# Questions on a minibinder interface

The target is a lipocalin-like domain-containing protein from Pseudomonadota.

Target sequence: MFFNTKPNPANFSRTLVGEWHADTLSGDVRGEITAIFNTDGSYMTRNQMEIRGVPADPVTQTGRYRVEAVDKHRFKLFTIDENGQPLSTTVRSFVDRNTMLNEVGRITFKRVEQAQQPLF

Starting binder: MRRYDYRFYSLDGEEVSSFSSSVRSLIRDVARVLVDMNPPFSSLSTSFEVFDEASDSIISARLEIRKDGGVYRVRAFLRRRRLR

Computed backbone of the complex, before any changes:
Amino acid sequence: MFFNTKPNPANFSRTLVGEWHADTLSGDVRGEITAIFNTDGSYMTRNQMEIRGVPADPVTQTGRYRVEAVDKHRFKLFTIDENGQPLSTTVRSFVDRNTMLNEVGRITFKRVEQAQQPLF
Amino acid sequence: MRRYDYRFYSLDGEEVSSFSSSVRSLIRDVARVLVDMNPPFSSLSTSFEVFDEASDSIISARLEIRKDGGVYRVRAFLRRRRLR
């Protein structure tokens, strides 16, 4: 709630900061994820799946990230190893400051409103 | 658009093809969900169990997904336990 500015290339990195939630269903697989991006460049995600109604083991990832604008709506999200080397990248976009799409818009992430700063 | 390469193994690590198409299709759905929902990763793993009606068995699965260039390489390690 600290910014009213529409997402744009100058603020994509700042806009990404915070907690995000998504869920989806593919065939018999239901998934949901919480993703947290911190101002210090660290991230954490927790993915929970249900497969035919049975919970799978949670998947937790942590690491560091970086953002590069692609155009006025899209950015590359990079994960980085402990030596600063790029591990992988995806393209994402903001619909607004509370709504982020993954690559081709298959998964929609919504900002989760919580305390004024994320907790890990 | 995304390219996937799937390999299926027993828990002992030998490559196998004896699991049903239903099980293999489910593994593909799991991999797609994980890839679509997570931030970019170099590797990711998860475990689960599912009942496979075709073989009347519980299938235990551990998936390891690694991004290798433009391809997601999925290794699925499977064990079948028949119920009857």

All structures and outcomes here are computed, not measured, and real binding may differ.

## The helix beside target S26

Problem: We are considering D29->Q for our template, the best binder so far. Is it worth it?

Solution: Probably not; binding is predicted to fall sharply. Binder D29 hydrogen-bonds to target S26 and rests against S26 and V29. Glutamine bonds to the S26 backbone but no longer nestles against that residue, suggesting that its extra length fits poorly.

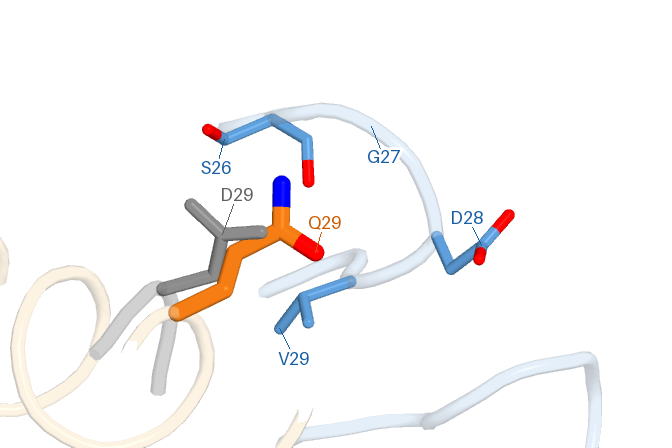
D29->Q beside target S26 and V29, with the old side chain gray, the new one orange and target residues blue. Each close-up shows one of several predicted models, with close polar atoms joined by dashes; the discussion ignores those that don't recur across predictions.

## The binder's strands

Problem: Would ordering S47->K + K67->T give us a better binder?

Solution: No, a worse one is predicted. Binder position 47 makes no lasting contact either way, while threonine drops K67's hydrogen bond to the target's T89 backbone. The pose shifts, and neither mutation can be blamed alone.

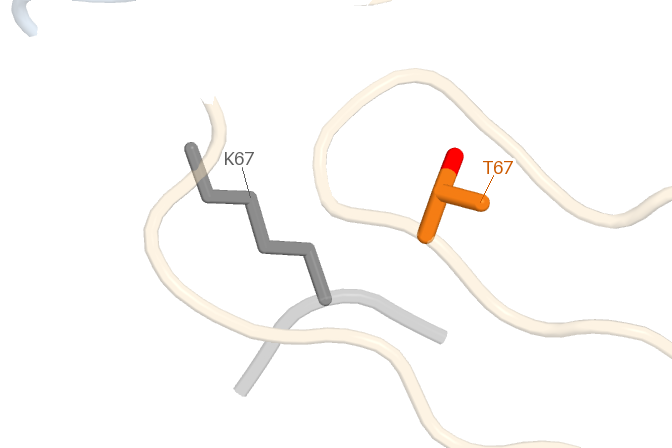
K67->T, with the old binder overlaid on the new pose and no target residue near enough to draw.

Problem: Does the R2->Y + K67->L design bind less well than the template?

Solution: Yes, far less well in the prediction. Tyrosine removes a positive charge near target R106, but leucine loses the T89 bond, and neither engages the target steadily. The binder moves and gives up hydrogen bonds to target R52.

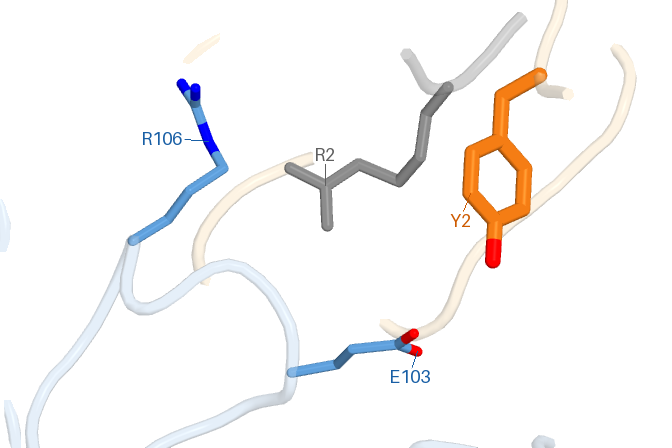
R2->Y near target E103 and R106.

## The helix face against the target's sheet

Problem: True or false: L26->V would boost affinity.

Solution: True, predicted affinity rises. Leucine at this helix position leans on target I51, whereas valine meets the neighboring loop residue R52. The shorter hydrophobic side chain may let the helix sit more comfortably. This design becomes the template.

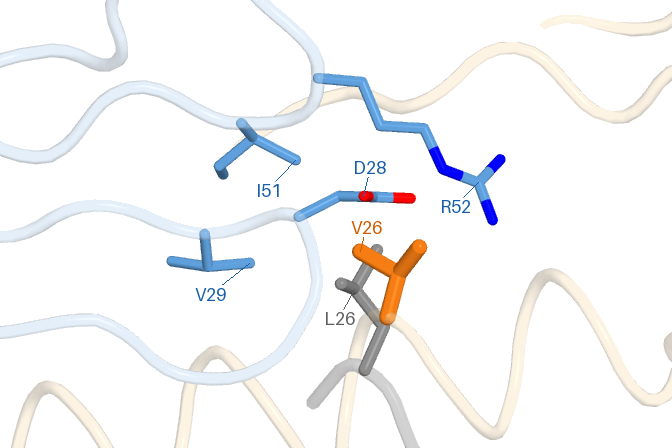
L26->V beside target I51 and R52.

Problem: How is binding affected by V30->A + M37->I?

Solution: Positively, the prediction says. Alanine keeps contact with target V29 and M49 but releases I51. Isoleucine retains target I33 and N47, trading G31 and E32 for the hydrophobic I107. The backbone of binder P39 also gains a hydrogen bond to target S88. Compact side chains may seat the helix better, though their contributions cannot be separated. Both join V26 in the template.

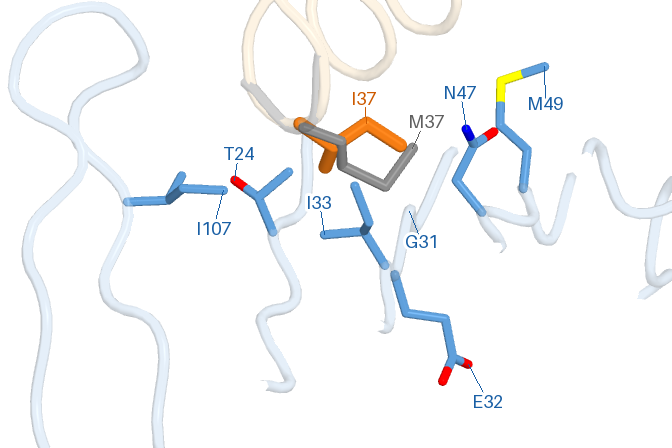
M37->I among target I33, N47 and I107.

Problem: Suppose we try I37->R. Is it worthwhile?

Solution: Probably not; a large drop in binding is expected. Arginine keeps target I33 and I107, leaves N47, and hydrogen-bonds to T24 and the G31 backbone. The pose shifts, however, and binder P39 loses its bond to target S88. A long, charged side chain seems ill suited to this largely hydrophobic patch.

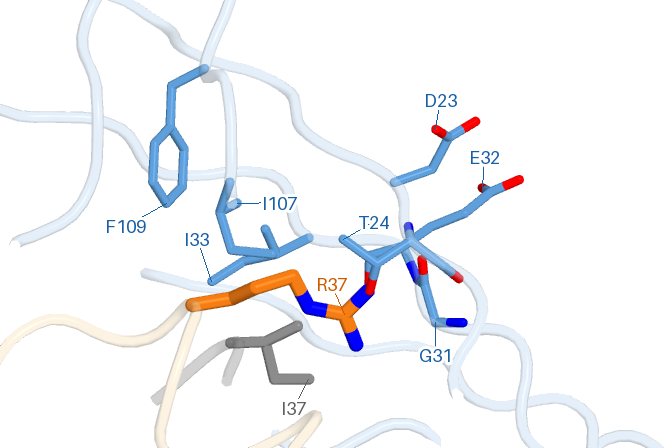
I37->R among target T24, G31, I33 and I107.

Problem: Would ordering L34->Y improve on what we have?

Solution: No, an equivalent binder is predicted. Tyrosine lies against target M49 just as leucine does, so there appears to be room for a ring, although the binder's loop loses some contacts. The template keeps leucine.

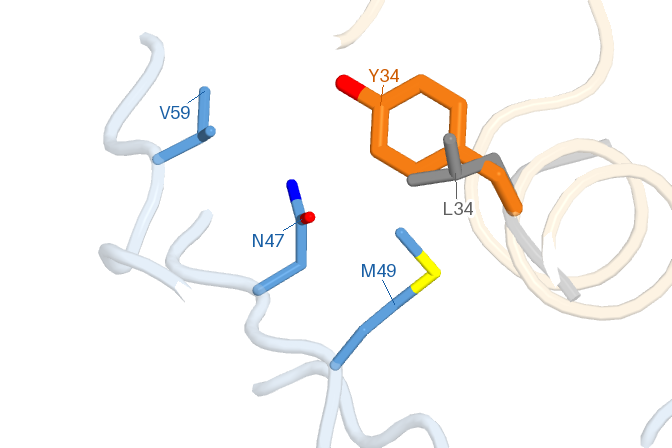
L34->Y near target N47, M49 and V59.

## The helix ends and the adjoining loop

Problem: Does S21->D + P40->D bind less well than the template?

Solution: Yes, weaker binding is predicted. Binder position 21 has no stable contact before or after. In the loop, P40 grazes target L87, while aspartate only brushes S88 and T90. Its binder neighbors P39 and F41 lose contacts, so removing a rigid proline may unsettle the loop, but that mutation is not tested alone.

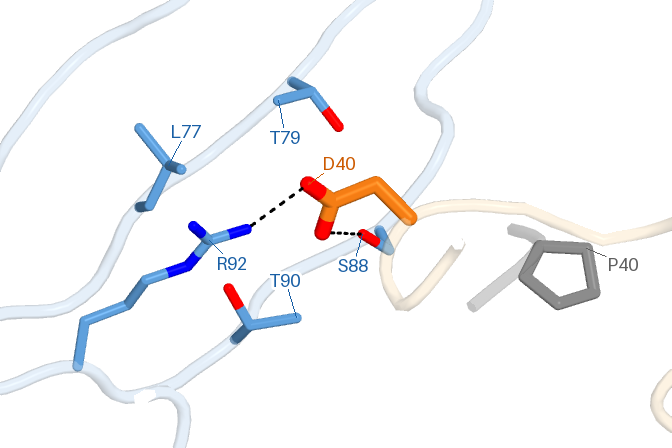
P40->D near target S88 and T90, with the old binder overlaid on the new pose.

Problem: True or false: V26->Y would raise affinity.

Solution: False; predicted affinity falls steeply. Valine rests against target R52, but the tyrosine design cannot be placed reliably, so its contacts are unknown. The ring may simply be too bulky.

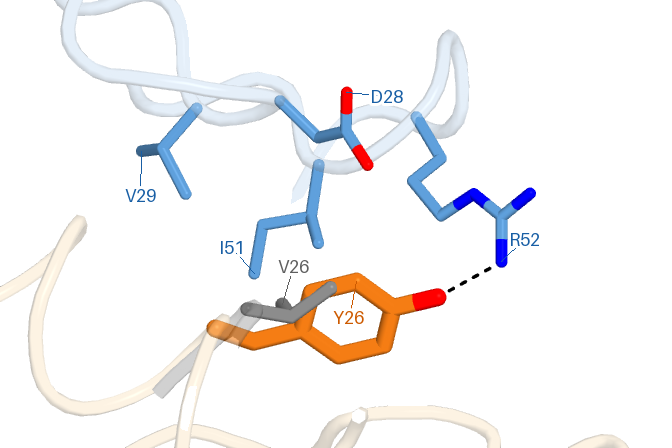
V26->Y near target V29, I51 and R52.

Problem: What does D29->N do to binding?

Solution: Very little, by the prediction. Asparagine preserves aspartate's hydrogen bond to target S26 and its fit against S26 and V29, adding a bond to D28. Beside the glutamine result, this suggests that length matters more than negative charge. The template keeps D29.

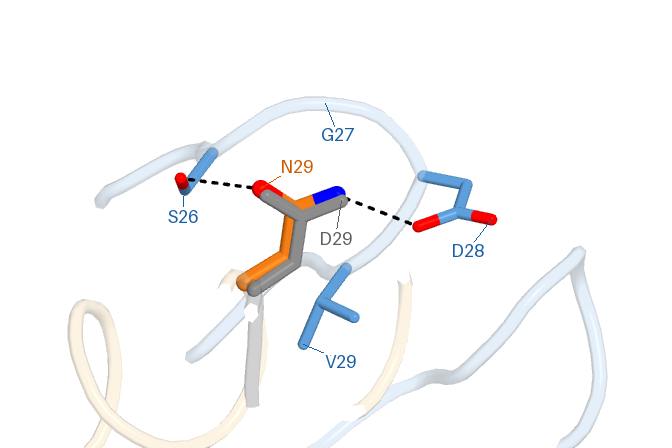
D29->N beside target S26, D28 and V29.

Problem: Is A30->L + P40->E worth making?

Solution: Probably not; much weaker binding is predicted. Leucine adds target I51 to alanine's contacts. Glutamate goes well beyond proline's light touch, forming a salt bridge with target R92 and hydrogen bonds to Q61 and T90. Yet binder V26 leaves target R52, and binder D29 loses its bond to S26. The new contacts apparently fail to repay what is disturbed.

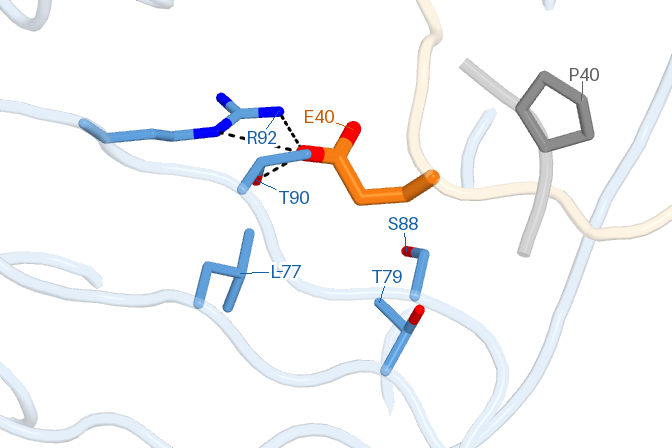
P40->E near target T90 and R92, with the old binder overlaid on the new pose.

## The middle of the helix

Problem: Would ordering D29->K get us a better binder?

Solution: No, a worse one is expected. Lysine loses aspartate's hydrogen bond and merely skims target S26, G27 and V29 as the binder shifts. Like glutamine, it may be too long for this turn of the target.

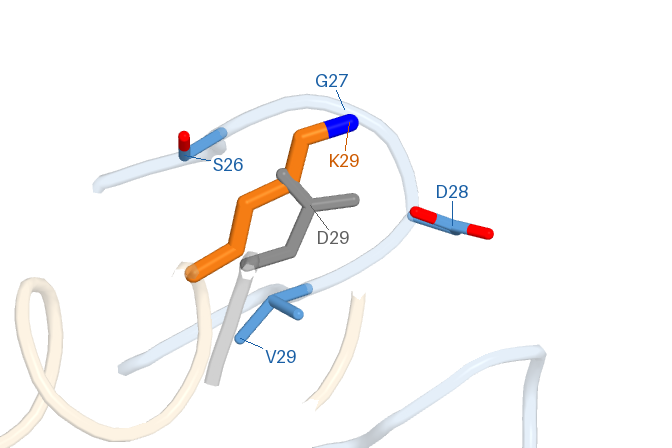
D29->K beside target S26, G27 and V29.

Problem: Is V33->Y + D36->N a weaker binder than the template?

Solution: Yes, much weaker as modelled. Tyrosine keeps target V29 and M49 but exchanges T24 and S26 for G31 and a hydrogen bond to N47. Asparagine settles against target G105, which aspartate only grazes. Binder D29 loses its hold on S26, perhaps because the ring displaces the helix, although either mutation could contribute.

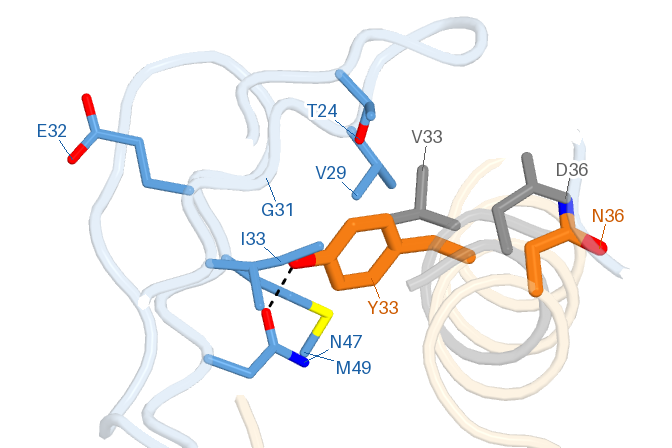
V33->Y + D36->N near target T24, V29, N47 and M49.

Problem: True or false: V33->L would strengthen binding.

Solution: False; predicted affinity stays level. Leucine keeps valine's partners and adds target L25, R30 and G31, but binder A30 loses target M49 and binder I37 loses N47. Gains and losses may cancel, and the template retains valine.

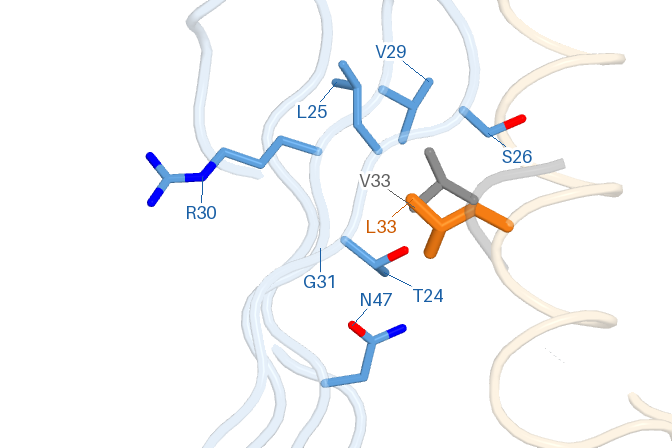
V33->L among target T24, L25, S26, V29, R30 and G31.

## The patch around target I51

Problem: How does V26->L affect binding?

Solution: Negatively, according to the prediction. Restoring leucine swaps target R52 for V29 and I51, and binder P39 loses its bond to target S88. Valine is thus favored both before and after the mutations at 30 and 37.

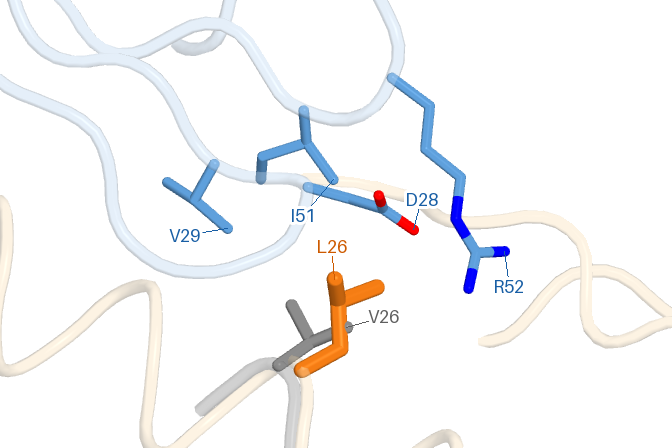
V26->L beside target V29, I51 and R52.

Problem: Consider F48->Y, in the binder's second strand. Is it worth it?

Solution: Probably not; binding is predicted to fall. Both rings lie against target M49 and I51, but with tyrosine, binder V26 and P39 lose contacts. A hydroxyl may be unwelcome on this nonpolar surface, though the local contacts do not show why.

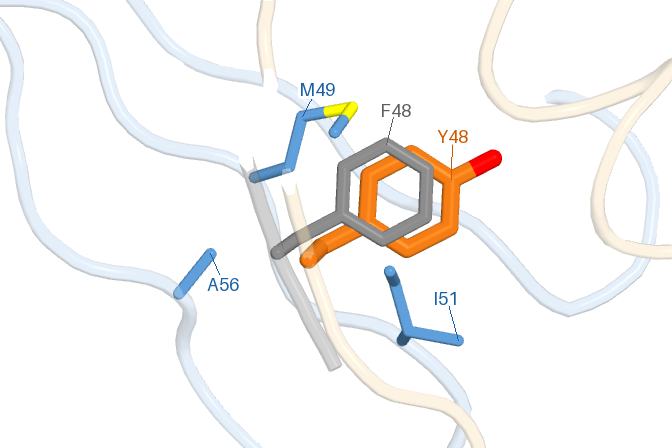
F48->Y beside target M49, I51 and A56.

## The whole interface

The best design carries L26->V + V30->A + M37->I. It is predicted to bind far better than the start, with a confidently modelled interface.

Final binder: MRRYDYRFYSLDGEEVSSFSSSVRSVIRDAARVLVDINPPFSSLSTSFEVFDEASDSIISARLEIRKDGGVYRVRAFLRRRRLR

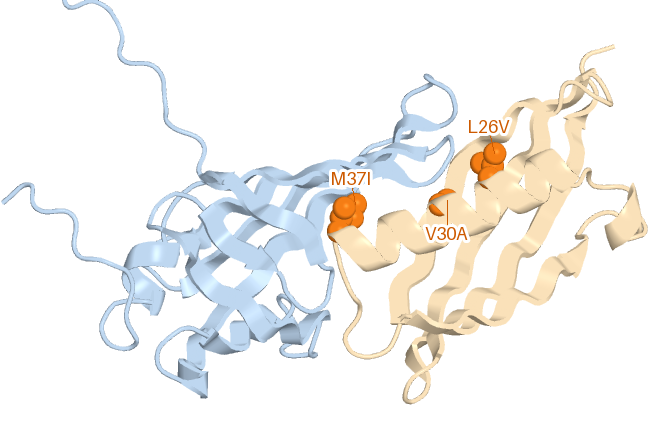
The final complex, with the target pale blue, the binder pale orange and the side chains from L26->V + V30->A + M37->I as orange spheres.

The predictions favor a helix with a compact, nonpolar face: binder V26 against target R52, A30 against target V29 and M49, and I37 against target I33, N47 and I107. A30 and I37 earn their gain as a pair. Binder position 33 accepts valine or leucine, and 34 accepts leucine or tyrosine. Position 29 suits a short hydrogen-bonding side chain, aspartate or asparagine, facing target S26.

Around the helix, they favor keeping binder F48 on target M49 and I51, and preserving the loop where binder N38, P39 and F41 hydrogen-bond to target Q61, S88 and L87, respectively.

They disfavor longer side chains at binder positions 26 and 29, arginine at 37 and tyrosine at 48. Designs that replace K67, make position 40 acidic or put tyrosine at 33 also fare worse, although each carries a second mutation. Overall, the predictions favor preserving the fit of helix and loop over adding hydrogen bonds or salt bridges at its expense.